Scientist: The target is a winged helix-turn-helix transcriptional regulator from Candidatus Bathyarchaeota archaeon.

Target sequence: MLSRLLNQQDPGPAYWRSMFIRIASSKLTPTQKLILAEARECEGTGLTLTGLAKRIAGRYNMPLSTVKWNLRKLRELGLITGGNRRERRPYMLTAAGRELANALPRYHLHTTDQGMANKK

Starting minibinder: EIEEKIERIEELTFKLFKNLIRIRSLMAELEENPGNPELYEKANKKFKKFVKKIKKLEKMEEEAEEEMEQ

Computed backbone of the complex, before any changes:
Amino acid sequence: MLSRLLNQQDPGPAYWRSMFIRIASSKLTPTQKLILAEARECEGTGLTLTGLAKRIAGRYNMPLSTVKWNLRKLRELGLITGGNRRERRPYMLTAAGRELANALPRYHLHTTDQGMANKK
Amino acid sequence: EIEEKIERIEELTFKLFKNLIRIRSLMAELEENPGNPELYEKANKKFKKFVKKIKKLEKMEEEAEEEMEQ
Repeated sequence: MLSRLLNQQDPGPAYWRSMFIRIASSKLTPTQKLILAEARECEGTGLTLTGLAKRIAGRYNMPLSTVKWNLRKLRELGLITGGNRRERRPYMLTAAGRELANALPRYHLHTTDQGMANKK
Repeated sequence: EIEEKIERIEELTFKLFKNLIRIRSLMAELEENPGNPELYEKANKKFKKFVKKIKKLEKMEEEAEEEMEQ
């Protein structure tokens, strides 16, 4: 009995990773994916969430308020943690946040841009 | 109404996302503690619930898409 459960076609880590990435990618906006990818790139450099937001806003010429709002959404979803304004702590990605960010293409906007160019 | 359906879909999607992350965390614990039957049972139980919720959400999304096309 127990060995059948352990040896069944039960999902393993690779299946869960694929399912997580597939579903999470479908439920994030392109802006949120961009911000998550940048957060992954800048992780470990000591930035707070506000510092990260300023970097992203400047790099991609985006309103700071837009980046901050999306960072809060990513934190609410459980992909980013830390960076509490009162404690001035650096942000961190959660394990789920890192896994999703590592799976995202750097130019996910490329696919969206091509579609928009043909619309008009 | 269609606006209420869209709001409901967004709420369920958020809850599903949080459940997905919890399941991912359990799988990480299982990798660190292979052969722990309690962790395996917990993960399998959450997986079964997650699959049911995904199917429900997909059905609601299909219904909303059909209504928007009318």

Colleague: Every structure and binding outcome here is computed, not measured.

Scientist: The first design swaps the binder's serine 25 to asparagine, glutamate 31 to glutamine and lysine 52 to aspartate. What happens?

Colleague: Predicted affinity increases greatly, making this the baseline. Ser25, on the binder's first helix, had no stable contact, whereas Asn25 hydrogen-bonds to the target's Thr94 and the backbone of Gly78, Ala95 and Ala96. An amide suits such sites because it both donates and accepts hydrogen bonds. Gln31 loses contact with target Pro13, Asp52 grazes target Trp16, and the binder repositions, so no single swap can take the credit.

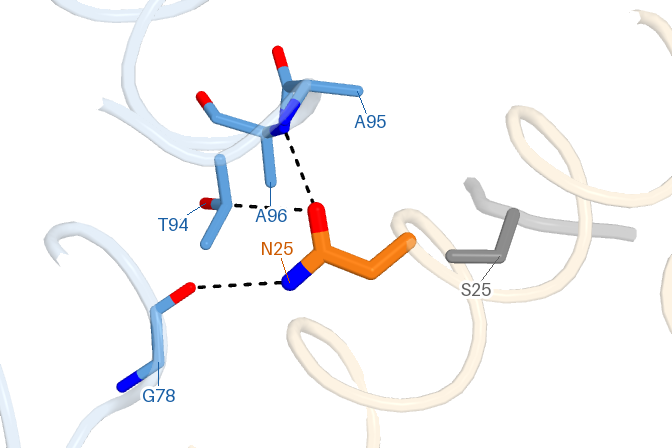
Serine 25 to asparagine beside target Gly78, Thr94, Ala95 and Ala96, with the old side chain gray, the new one orange and target residues blue. Here and below, any dashes link polar atoms that lie close in one sampled model; the text counts only contacts that most of the models share.

Scientist: What about arginine 24 to phenylalanine, next door?

Colleague: It scores far below the baseline. Arg24 lay against the target's Phe20 and Ala96 and formed a salt bridge with Glu99. The ring touches more residues but cannot pair with that charge, and the binder shifts.

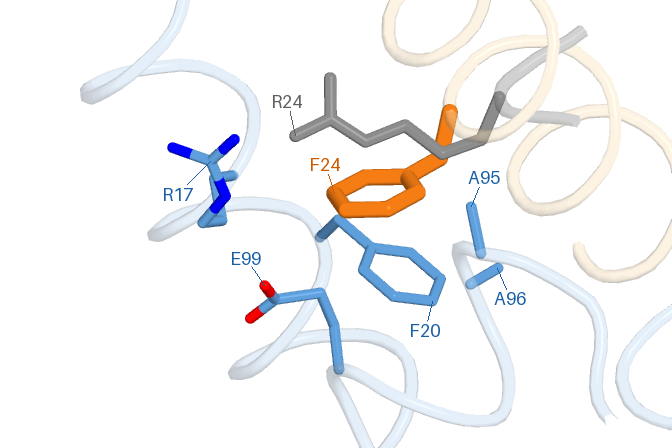
Arginine 24 to phenylalanine near target Arg17, Phe20 and Glu99.

Scientist: And arginine 24 to lysine?

Colleague: Predicted affinity is much lower. Lysine keeps the salt bridge to target Glu99, yet the binder moves, and its Phe47 and Lys48 lose the target's Phe20 and Asp10, respectively. Charge alone seems insufficient; arginine's reach and flat guanidinium group may matter too.

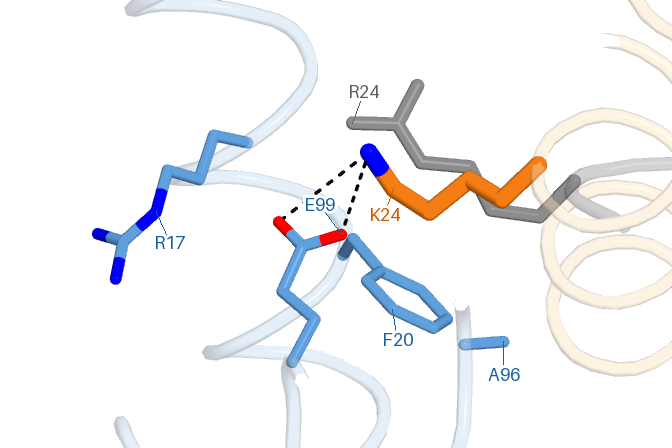
Arginine 24 to lysine near target Phe20, Ala96 and Glu99.

Scientist: How about phenylalanine 14 to tyrosine, leucine 20 to tryptophan and lysine 48 to histidine?

Colleague: That design is far inferior by the score. Tyr14 keeps target Leu77 and adds Lys27, while Trp20 trades target Ile23 for Leu2. On the second helix, His48 replaces a salt bridge to target Asp10 with a hydrogen bond to Leu5's backbone. The bulky tryptophan may displace the binder, but the effects cannot be separated.

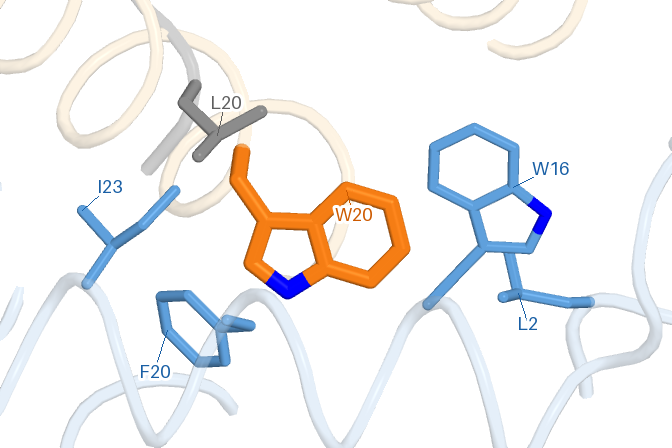
Leucine 20 to tryptophan near target Leu2, Phe20 and Ile23.

Scientist: What does aspartate 52 to serine do?

Colleague: Predicted affinity decreases sharply. Asp52, on the second helix, only brushed target Trp16, and serine has no lasting contact. The binder shifts and its Lys48 loses target Asp10 and Trp16, but position 52's own contacts don't explain so large a drop.

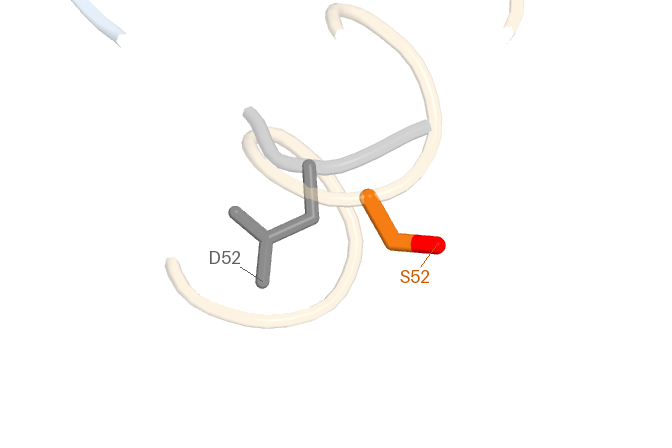
Aspartate 52 to serine, with the old binder laid onto the new pose and no target residue close enough to draw.

Scientist: Next, isoleucine 21 to serine, asparagine 25 to histidine and alanine 28 to methionine?

Colleague: It scores far below the baseline, with no reliable placement on the target. Ile21 had nestled among the target's Phe20, Leu77, Gly78 and Leu79, and Ala28 had grazed Ala95. Putting small, polar serine in that hydrophobic patch while replacing Asn25's amide may undo two anchors at once.

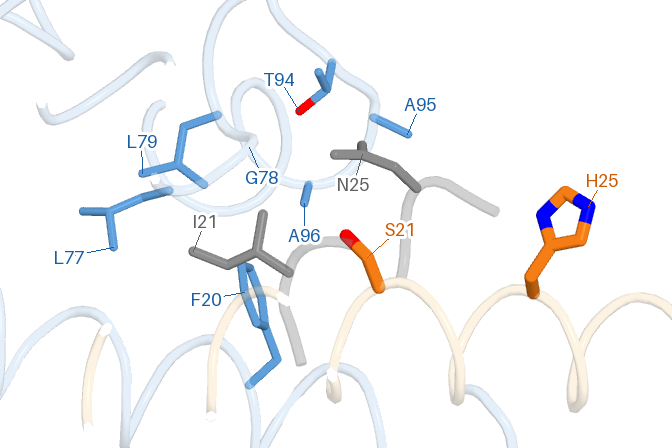
Isoleucine 21 to serine and asparagine 25 to histidine near target Phe20, Leu77, Gly78 and Thr94.

Scientist: And alanine 28 to leucine alone?

Colleague: This one is superior by the score and becomes the baseline. Where alanine hardly reached target Ala95, leucine rests against Ala95, Ala96 and Glu99, probably covering surface that alanine left open. The binder's Phe14 and Lys18 also gain target Glu76, though Lys48 loses its salt bridge.

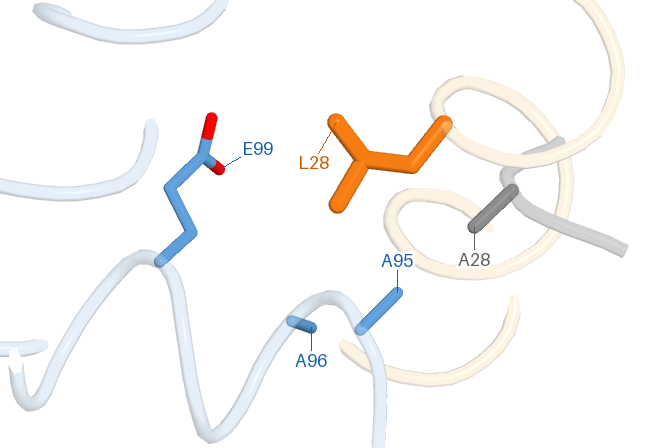
Alanine 28 to leucine beside target Ala95, Ala96 and Glu99.

Scientist: Now phenylalanine 14 to tyrosine, arginine 24 to tyrosine and glutamate 58 to aspartate?

Colleague: Predicted affinity is lower. Tyr14 keeps target Leu77 but loses Lys73 and Glu76. Tyr24 offers target Glu99 a hydrogen bond in place of the salt bridge. The shorter Asp58 still pairs with target Lys27 but no longer lies against it. Any of these could contribute.

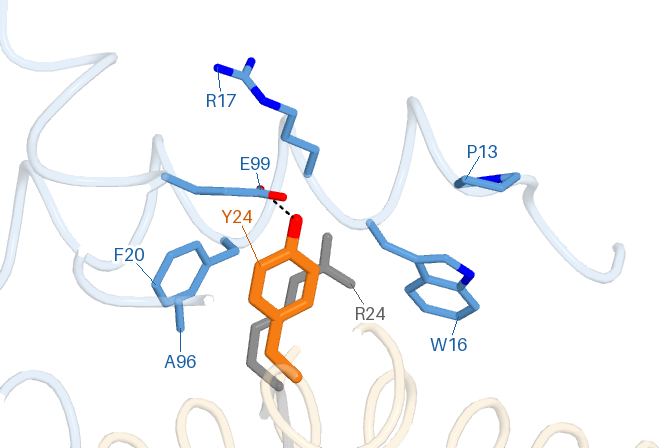
Arginine 24 to tyrosine near target Trp16, Arg17, Phe20 and Glu99.

Scientist: What of lysine 18 to arginine, arginine 24 to lysine and leucine 28 to glutamine?

Colleague: The design is much inferior by the score, and its position on the target is uncertain. Lys18 had rested on the target's Glu76 and Leu77. Lysine at 24 already fared badly alone, and polar glutamine may cover the target's Ala95 and Ala96 less well than leucine.

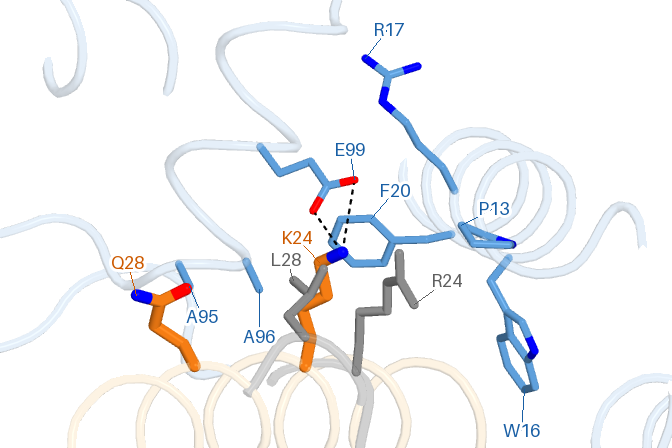
Arginine 24 to lysine and leucine 28 to glutamine near target Phe20, Ala95, Ala96 and Glu99.

Scientist: Suppose we take isoleucine 21 to valine, asparagine 25 to aspartate and leucine 28 to valine?

Colleague: Predicted affinity decreases steeply, and the binder shifts. Val21 only skims the target patch around Leu77, while Asp25 and Val28 hold no stable contacts. The valines are probably too short, and aspartate cannot donate hydrogen bonds to backbone carbonyls as asparagine can.

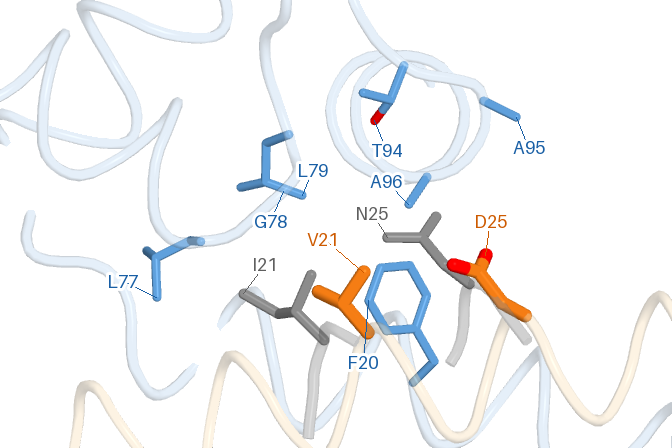
Isoleucine 21 to valine and asparagine 25 to aspartate near target Leu77, Gly78, Thr94 and Ala96.

Scientist: And lysine 18 to isoleucine, asparagine 25 to arginine and leucine 28 to lysine?

Colleague: That scores far below the baseline and yields no dependable binding position. Position 18 loses its positive charge beside target Glu76, and long, charged chains replace the compact amide and leucine near target Ala95 and Ala96. They may fit poorly there, though no new contacts can be trusted.

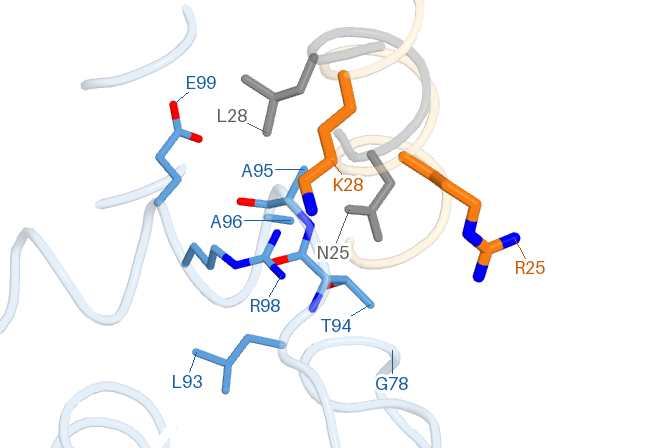
Asparagine 25 to arginine and leucine 28 to lysine, laid onto the earlier design's pose near target Thr94, Ala95, Ala96 and Glu99.

Scientist: How does arginine 24 to phenylalanine fare with Leu28 present?

Colleague: Predicted affinity is again much lower. The ring touches the target's Arg17, Phe20, Ala96 and Glu99, but the salt bridge and the Trp16 contact disappear. The binder's Leu28 also loses target Ala96. Nonpolar contact apparently cannot replace what arginine supplies.

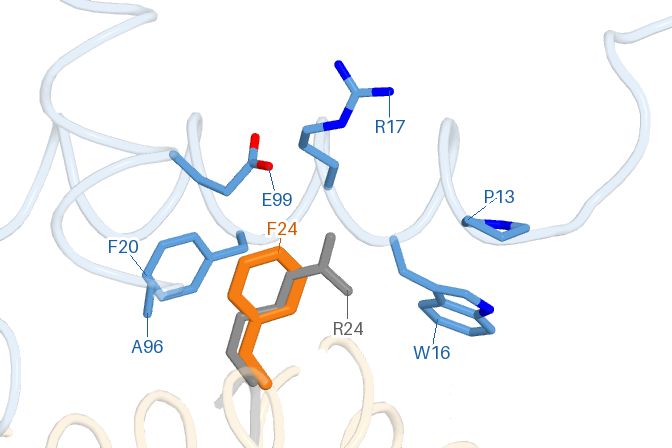
Arginine 24 to phenylalanine near target Trp16, Arg17, Phe20 and Glu99.

Scientist: And arginine 24 to tyrosine by itself?

Colleague: It scores below the baseline, though less severely than phenylalanine. Tyrosine retains the target's Trp16, Phe20 and Ala96, and its hydrogen bond to Glu99 may partly replace the salt bridge. This swap alone could account for the decline in the earlier design that contained it.

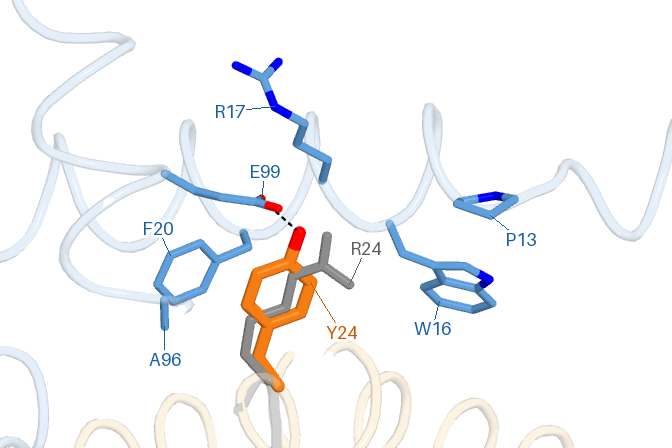
Arginine 24 to tyrosine near target Trp16, Phe20, Ala96 and Glu99.

Scientist: What about glutamate 69 to alanine?

Colleague: Predicted affinity is essentially unchanged, so the baseline stays. This position ends the binder's second helix, and neither side chain engages the target.

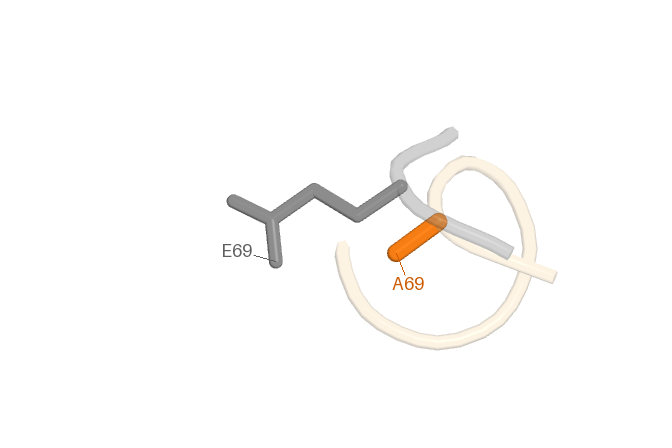
Glutamate 69 to alanine, with no target residue close enough to draw.

Scientist: Glutamate 41 to arginine?

Colleague: It scores about level with the baseline and is not kept. Neither residue at this second-helix position makes a lasting target contact, which probably explains why reversing the charge matters little.

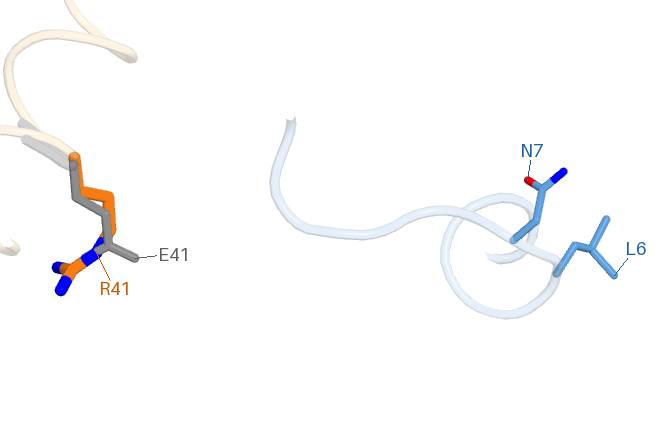
Glutamate 41 to arginine near target Leu6 and Asn7.

Scientist: What does asparagine 25 to tryptophan give?

Colleague: Predicted affinity decreases. Tryptophan leans on target Thr94, but the hydrogen bonds to that residue and to the backbone of Gly78, Ala95 and Ala96 all vanish. This single swap suggests the site values a well-placed amide over bulk.

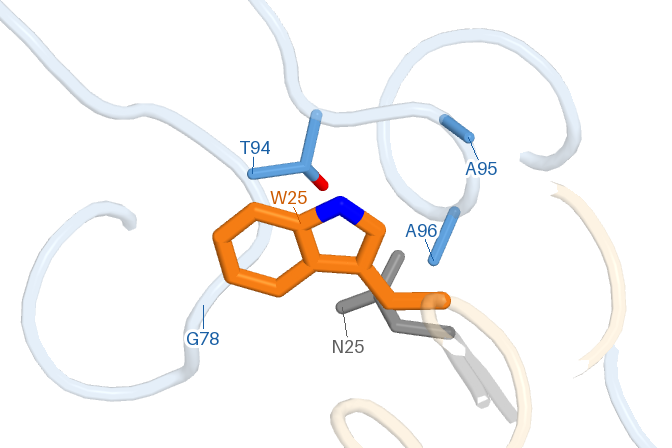
Asparagine 25 to tryptophan beside target Gly78, Thr94, Ala95 and Ala96.

Scientist: And isoleucine 21 to methionine, arginine 24 to phenylalanine and glutamate 58 to glutamine?

Colleague: It is far inferior by the score, with no trustworthy placement. The swaps remove the charges that paired with the target's Glu99 and Lys27, and put a more flexible chain where Ile21 met target Leu77 and Leu79. Phe24 is costly alone, so the other two cannot be judged.

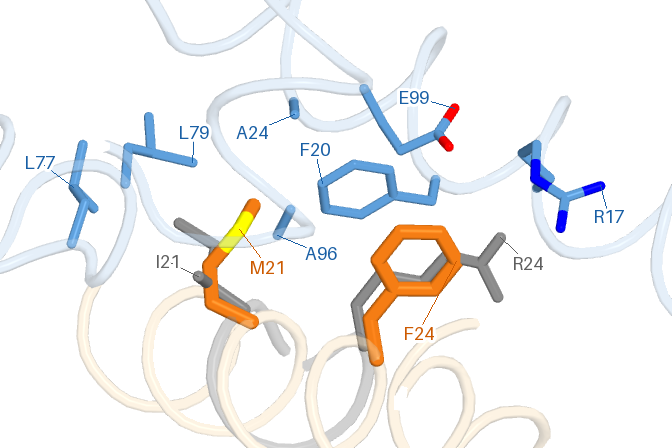
Arginine 24 to phenylalanine and isoleucine 21 to methionine near target Phe20, Leu77, Leu79 and Glu99.

Scientist: Which design is best overall?

Colleague: The one carrying Asn25, Leu28, Gln31 and Asp52. It scores far above the start, and its interface is predicted with confidence.

Final minibinder: EIEEKIERIEELTFKLFKNLIRIRNLMLELQENPGNPELYEKANKKFKKFVDKIKKLEKMEEEAEEEMEQ

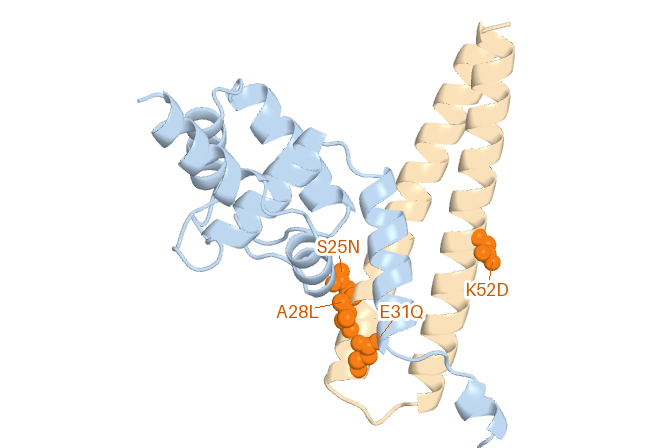
The final complex, with the target pale blue, the binder pale orange and side chains that differ from the start as orange spheres.

Scientist: So what does this target want from a binder?

Colleague: On the binder's first helix, the predictions favor arginine at 24 to pair with target Glu99, asparagine at 25 to hydrogen-bond with Thr94 and nearby backbone, and leucine at 28 to cover Ala95 and Ala96. The binder's Phe14, Phe17 and Ile21 supply hydrophobic contact around target Leu77, though none is swapped alone.

On the second helix, Phe47, Lys48 and Val51 cover the target's Trp16, Met19, Phe20 and Ile23 between them, and Glu58 pairs with target Lys27. Aspartate is favored over serine at 52 for unclear reasons, while positions 41 and 69 tolerate the swaps tried.

The predictions argue against lysine or aromatic rings at 24 and tryptophan at 25. Less certainly, since the evidence comes from combined swaps, they disfavor smaller side chains at 21, charged ones at 25, and short or polar ones at 28.